# Designing a minibinder for an Aspergillus crystallin-domain protein

Our target is a beta/gamma crystallin 'Greek key' domain-containing protein from Aspergillus.

Target sequence: MQLLSILPIAALAGTSLAVNWNVTVYTDTKCTEYKSFFTGNQSYGCFSLESFTPEIQSIRAELPEGWTFDGASGGACDYFHTSGGSGCWTQGQGFKSFQVLQSQN

Starting binder: NEIFERYGLSEEERRDLIRIHRRKVRNGNRMDAESKAIAAEPGDRFIQALFQLQLEYQQELAAQQ

In silico complex, binder last:
């Protein structure tokens, strides 16, 4: 019998990287004072927020399952104080860079 | 190329974008003081172009594997 397991496996395997992540950056600590918006569908190794005035104080991450947002107080993804999934993130020193990485585990 | 047209960048903005992009690639994504000063004057349109340019560069590197 033609195995349905082959068809389901092929269908499941074809969709794993189709979703986008979104990162919105704000100048207040409550994700309300919009400044800019970023989106992608692949890991983003580091993006500097140092050009923004005033400094970014909160970030809303909207991530697929298995993705992580990391927010840093340094401008080159150094001094991470925030790491997690989807949510509104803030830290006491503000954000000068971020990365969005797909988990390999 | 296509990013310049998509975001409506002037010739001066295009030169600034390329300069910043090359410096960031060389410096591990850090922005030096000159790059920060250049990026602070243009509006959100310029920053979006920079973000997309570096994303497309990262995608090109990944596709070469």

Every structure and binding effect here is a model prediction, and experiments might tell a different story.

## The binder's loop and its neighboring helices

We begin with R30E, which reverses a charge in the binder's loop. The starting design cannot be placed reliably on the target, so we can assign Arg30 no partner. The variant ranks lower. Its placement is uncertain too, leaving no contacts to explain why, and the start remains our incumbent.

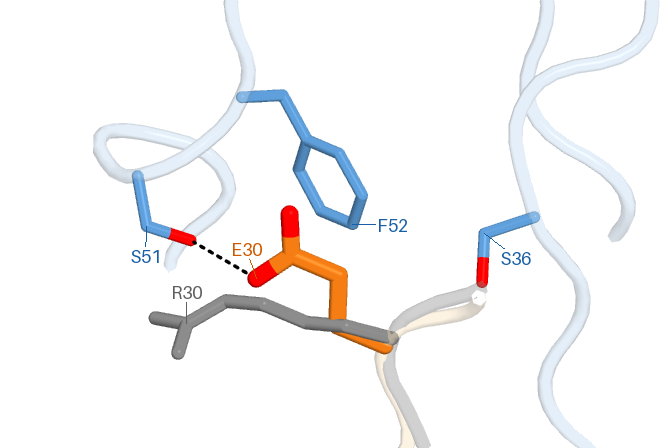
R30E near target Ser36, Ser51 and Phe52, with the old binder laid onto the new pose (old side chain gray, new orange, target residues blue). Throughout, dashed lines are the polar contacts of just the one model drawn; some don't hold up in repeat predictions, and the text doesn't count them.

Next come Y7F in helix 1 and P42G in helix 3, again with no known partners. The pair is predicted to bind better and becomes the incumbent. Neither new residue touches the target consistently. Removing a hydroxyl or freeing the backbone may help the binder's own fold, but we cannot say which matters.

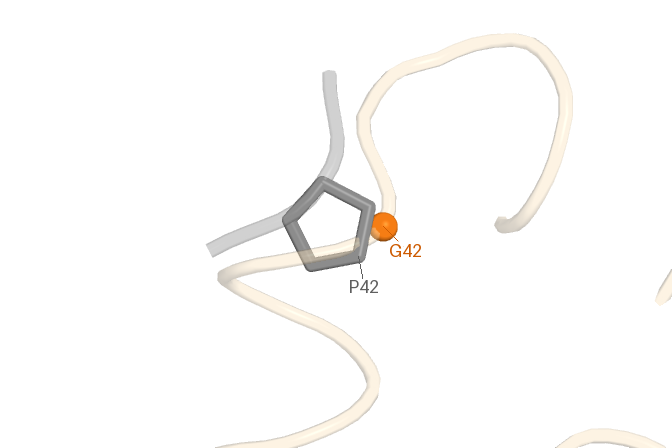
P42G, with no target residue close enough to draw.

Now take K24M in helix 2, where the lysine grazes target Cys46 and Ser48. This substitution is predicted to boost binding greatly, and we carry it forward. The methionine itself only brushes Ser48, but binder Met31 now rests against target Glu50 and Ser51. Perhaps removing a charge at the interface's edge lets the loop settle.

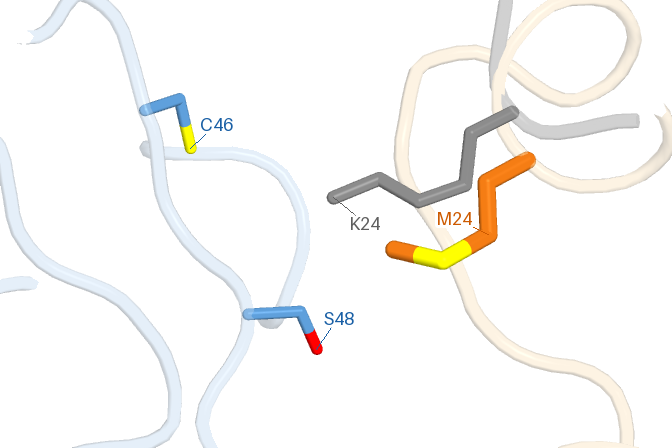
K24M beside target Cys46 and Ser48.

This round pairs R30K with L50M in helix 4. Arg30 lies against target Ala76 and forms a salt bridge with Asp78, while Leu50 skims target Tyr44 and Phe47. The variant ranks lower, so the incumbent stays. Lysine keeps both of arginine's contacts and methionine leans on Phe47, yet binder Asn29 loses target Cys46, and binder Ile47 loses Phe47. The new contact may come at its neighbors' expense.

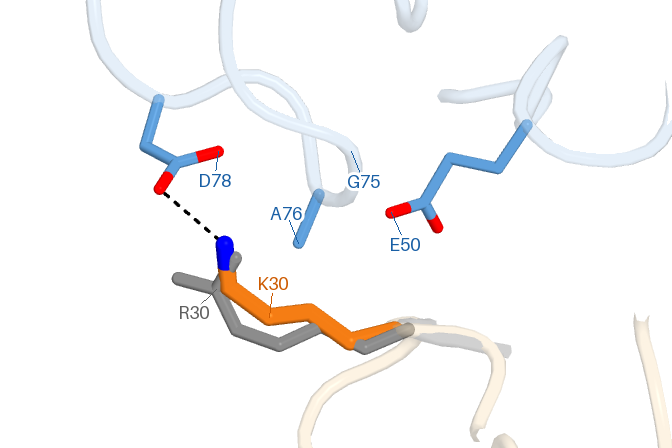
R30K with target Glu50, Gly75, Ala76 and Asp78.

## Helix 4 and the target's strand

Consider Q48E. Binder Gln48 hydrogen-bonds to the backbone of target Phe37 and sits against Phe38. The variant is predicted to bind far worse. Glutamate only grazes Phe37, and binder Asp44 loses its hydrogen bond to target Ser36. The shape is nearly unchanged, so the likely cause is chemistry: glutamine's amide can donate a hydrogen bond to a backbone carbonyl, and a carboxylate cannot.

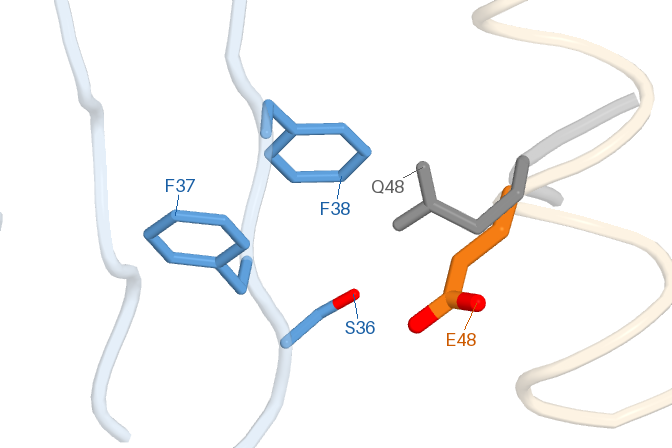
Q48E against target Ser36, Phe37 and Phe38.

One helical turn away, D44H replaces the aspartate that bonds to target Ser36. It is computed to be strongly unfavorable. The binder no longer has a dependable placement, which suggests that a bulkier ring cannot stand in for this compact hydrogen-bond acceptor.

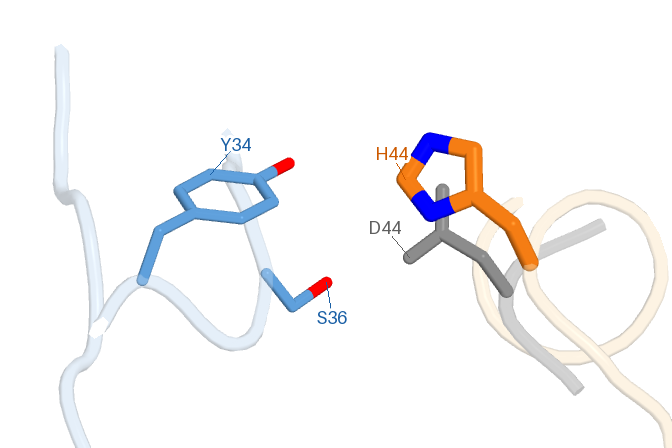
D44H near target Tyr34 and Ser36, with the variant laid onto the earlier design's pose.

What about I47L with Q48V? Ile47 nestles against target Phe38 and Phe47, and Gln48 makes the backbone bond we just saw. This pair underperforms badly in silico. Its position on the target becomes uncertain. Valine cannot make that bond and leucine branches differently from isoleucine, so either could be responsible.

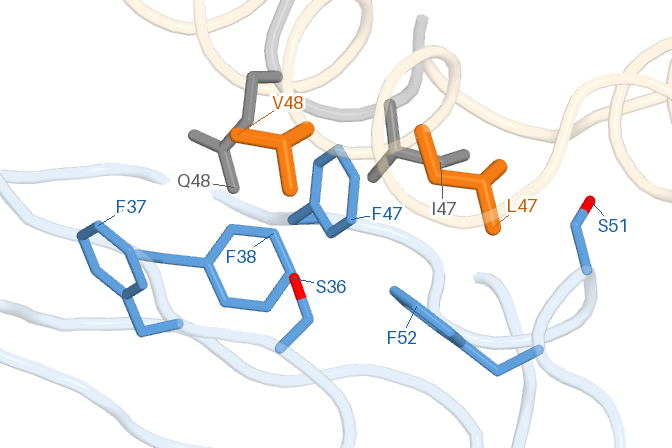
I47L and Q48V with target Ser36, Phe37, Phe38, Phe47, Ser51 and Phe52.

We then combine A40F in helix 3, where alanine just reaches target Ser51, with I47A at that same aromatic patch. The design ranks far lower. Phe40 finds target Thr53, but Ala47 makes only glancing contact with Phe38, Phe47 and Phe52. Plausibly, a new contact at the rim cannot repay lost hydrophobic bulk, although the phenylalanine could itself be harmful.

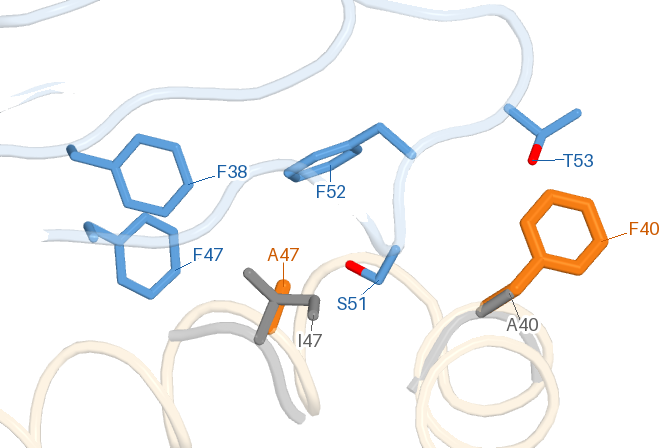
I47A and A40F with target Phe38, Phe47, Ser51, Phe52 and Thr53.

## Facing the target's loops

This round brings R30L and Q58H. Arg30 holds target Ala76 and Asp78, and Gln58, in helix 4, hydrogen-bonds to the backbone of target Gly45. Together they are predicted to diminish binding sharply. No reliable arrangement emerges. Leucine cannot form a salt bridge and histidine lacks glutamine's flexible reach, so two polar anchors may fail at once.

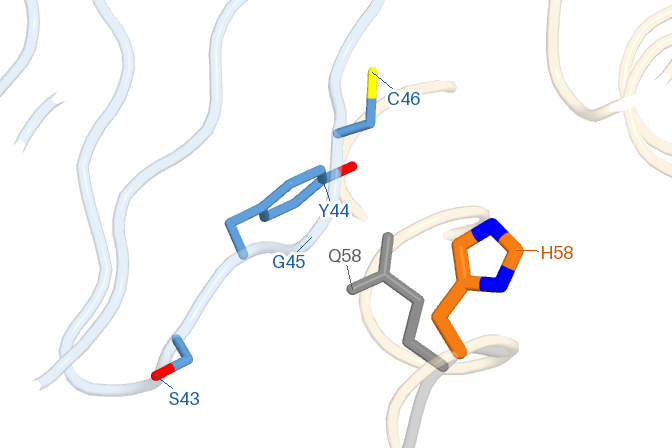
Q58H near target Ser43, Tyr44, Gly45 and Cys46, with the variant laid onto the earlier design's pose.

Next are N29L and E41K. In the binder's loop, Asn29 rests on target Cys46 and Ala76, while Glu41 in helix 3 has no regular partner. The pair outperforms the incumbent in silico and replaces it. Leu29 only skims target Cys46, Ser48, Glu50 and Gly75, and Lys41 has no lasting contact either.

The gains are elsewhere in the binder. Arg30 adds target Gly75, Leu55 makes a backbone hydrogen bond to Tyr44, and Gln58 settles against Gly45, though Gln48 lets go of Phe38. The binder seems to seat better against the target's loops, but neither substitution can claim that alone.

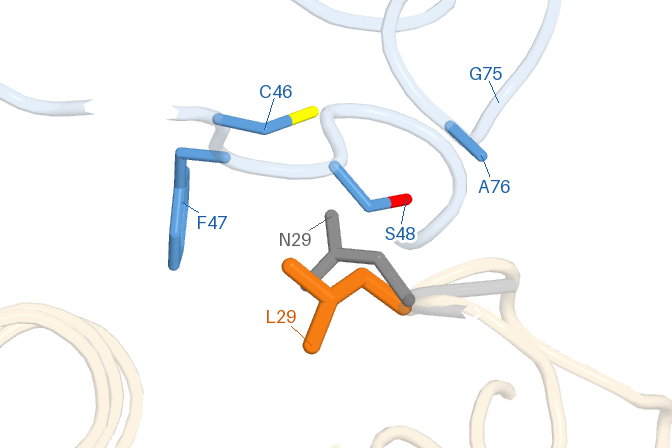
N29L among target Cys46, Phe47, Ser48, Gly75 and Ala76.

Now we try M31K and L55Y. Met31 lies across target Ser48, Glu50 and Ser51, with a backbone hydrogen bond to Glu50, and Leu55 sits on target Tyr44. The combination is computed to be highly unfavorable. We lose any trustworthy placement. Lysine might seem a natural partner for Glu50, but this spot may need nonpolar packing instead. The tyrosine could also be at fault.

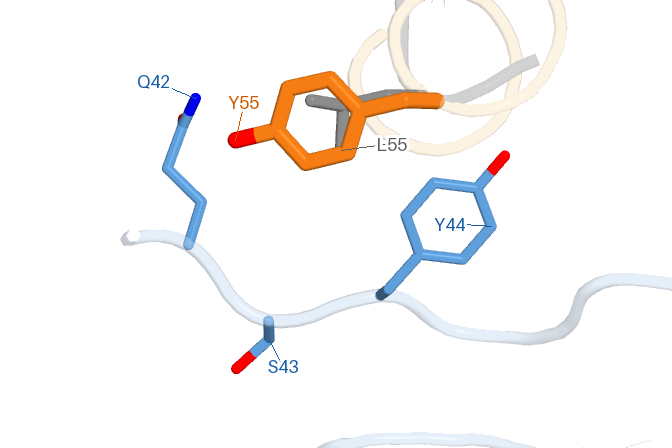
L55Y near target Gln42, Ser43 and Tyr44, with the variant laid onto the earlier design's pose.

G28F changes a loop glycine that lightly touches target Ala76. On its own, it is predicted to bind much worse, and the binder's position becomes unclear. Glycine permits backbone angles that other residues resist, so the loop may need that freedom or simply lack room for a ring.

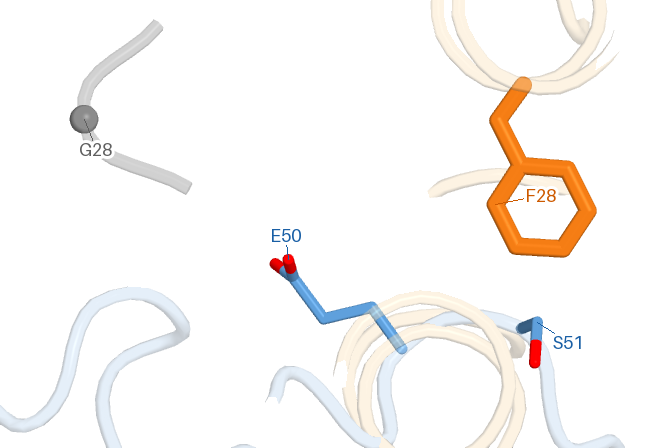
G28F near target Glu50 and Ser51, with the variant laid onto the earlier design's pose.

We return to Q58H, this time with R30T. Gln58 now bonds to the backbones of target Gly45 and Cys46, while Arg30 spans Gly75, Ala76 and Asp78. The variant ranks far below the incumbent. Threonine keeps only Ala76, and histidine finds no stable partner. Binder Met31 also stops pressing on Glu50, and Leu55 loses its bond to Tyr44. Losing both anchors probably loosens the contacts around them.

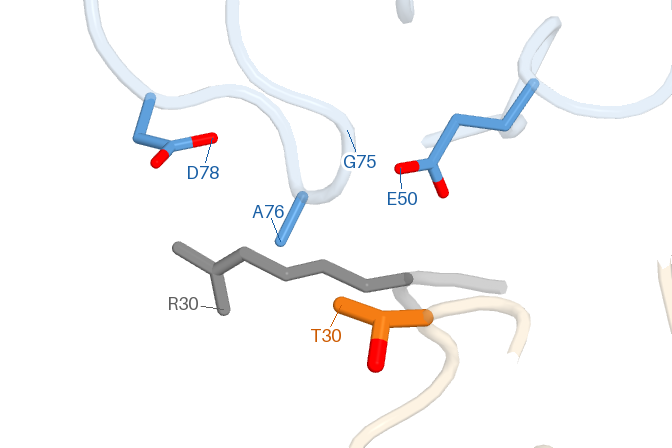
R30T with target Glu50, Gly75, Ala76 and Asp78.

R30K and M31T alter adjacent loop residues, the partners of target Asp78 and of the Ser48, Glu50 and Ser51 patch. They are predicted to diminish binding greatly. Lysine retains only Ala76, threonine merely brushes Ser48 and Glu50, and the binder moves. In helix 4, Ile47 loses target Phe47 and Leu55 loses its bond to Tyr44. Lysine kept the salt bridge earlier, so the shorter residue at 31 may contribute to this slippage.

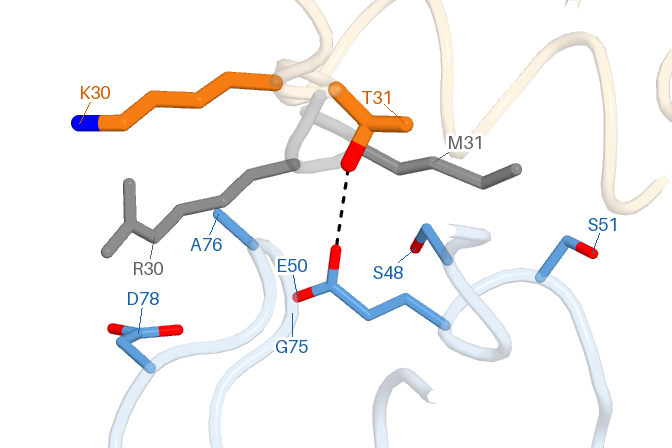
M31T and R30K with target Ser48, Glu50, Ser51, Gly75, Ala76 and Asp78.

Back on helix 4, we test L55F and Q59E. Leu55 contacts target Tyr44, and Gln59 hydrogen-bonds to target Gln42. The design ranks about level with the incumbent, which we keep. Phenylalanine preserves the Tyr44 contacts and adds Gln42. Glutamate gives up the hydrogen bond and only grazes Ser43, while binder Ile47 loses target Phe47. Gains and losses may cancel, and a ring at 55 seems tolerable.

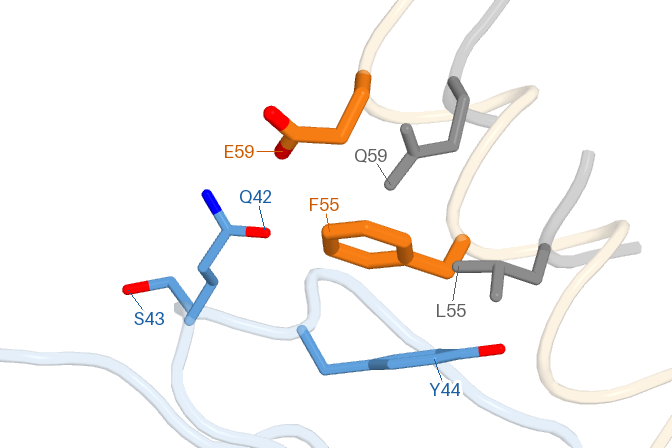
L55F and Q59E beside target Gln42, Ser43 and Tyr44.

Here R30K joins L55P, again changing the partners of target Asp78 and Tyr44. The variant underperforms by a wide margin in silico and cannot be placed with confidence. Proline lacks a backbone NH and tends to break helices, making it a natural suspect, though the lysine may share the blame.

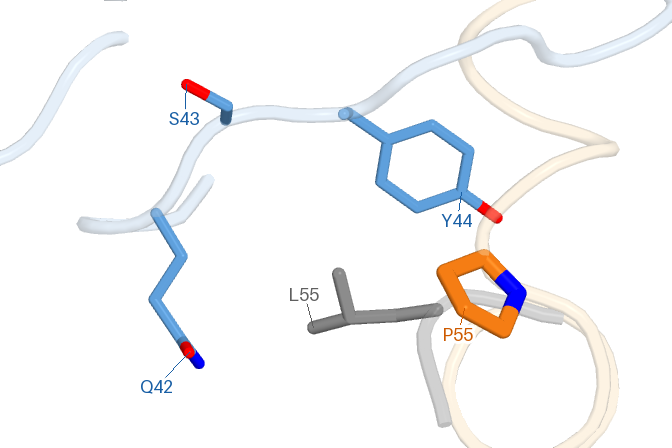
L55P near target Gln42, Ser43 and Tyr44, with the variant laid onto the earlier design's pose.

## The whole interface

The best design carries Y7F, K24M, N29L, E41K and P42G. It is predicted to bind far better than the start, with a confidently modelled interface.

Final binder: NEIFERFGLSEEERRDLIRIHRRMVRNGLRMDAESKAIAAKGGDRFIQALFQLQLEYQQELAAQQ

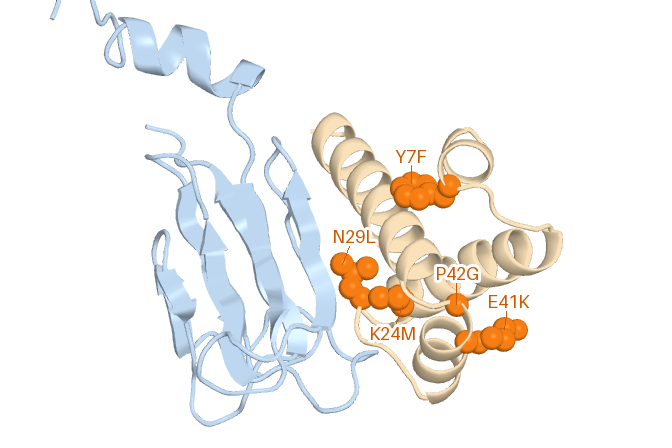
The final complex, with the target pale blue, the binder pale orange and side chains that differ from the start as orange spheres.

So what does this target want? The predictions favor a helix that lays hydrophobic side chains on its aromatic patch. Binder Ile47 meets target Phe38 and Phe47; Phe51, never varied, meets Trp21, Phe38, Tyr44 and Phe47; and leucine, or perhaps phenylalanine, at 55 meets Tyr44. Around these, they favor glutamines at 48 and 58 to bond with the target's backbone, and aspartate at 44. Binder Gln59 reaches target Gln42, and Lys36 rests on Glu50, though their importance is unclear.

In the binder's loop, the predictions favor glycine at 28, a long, positive arginine at 30 for target Asp78, and methionine at 31 for Ser48, Glu50 and Ser51. Nearby, they prefer methionine to lysine at 24. They argue against bulk at 28, histidine at 44 and an acid at 30 or 48. Less certainly, since these came in pairs, they disfavor shrinking 31 or 47, histidine at 58 and proline at 55. Notice that the retained substitutions touch the target lightly at most, and their predicted benefit seems to lie in helping the anchors seat.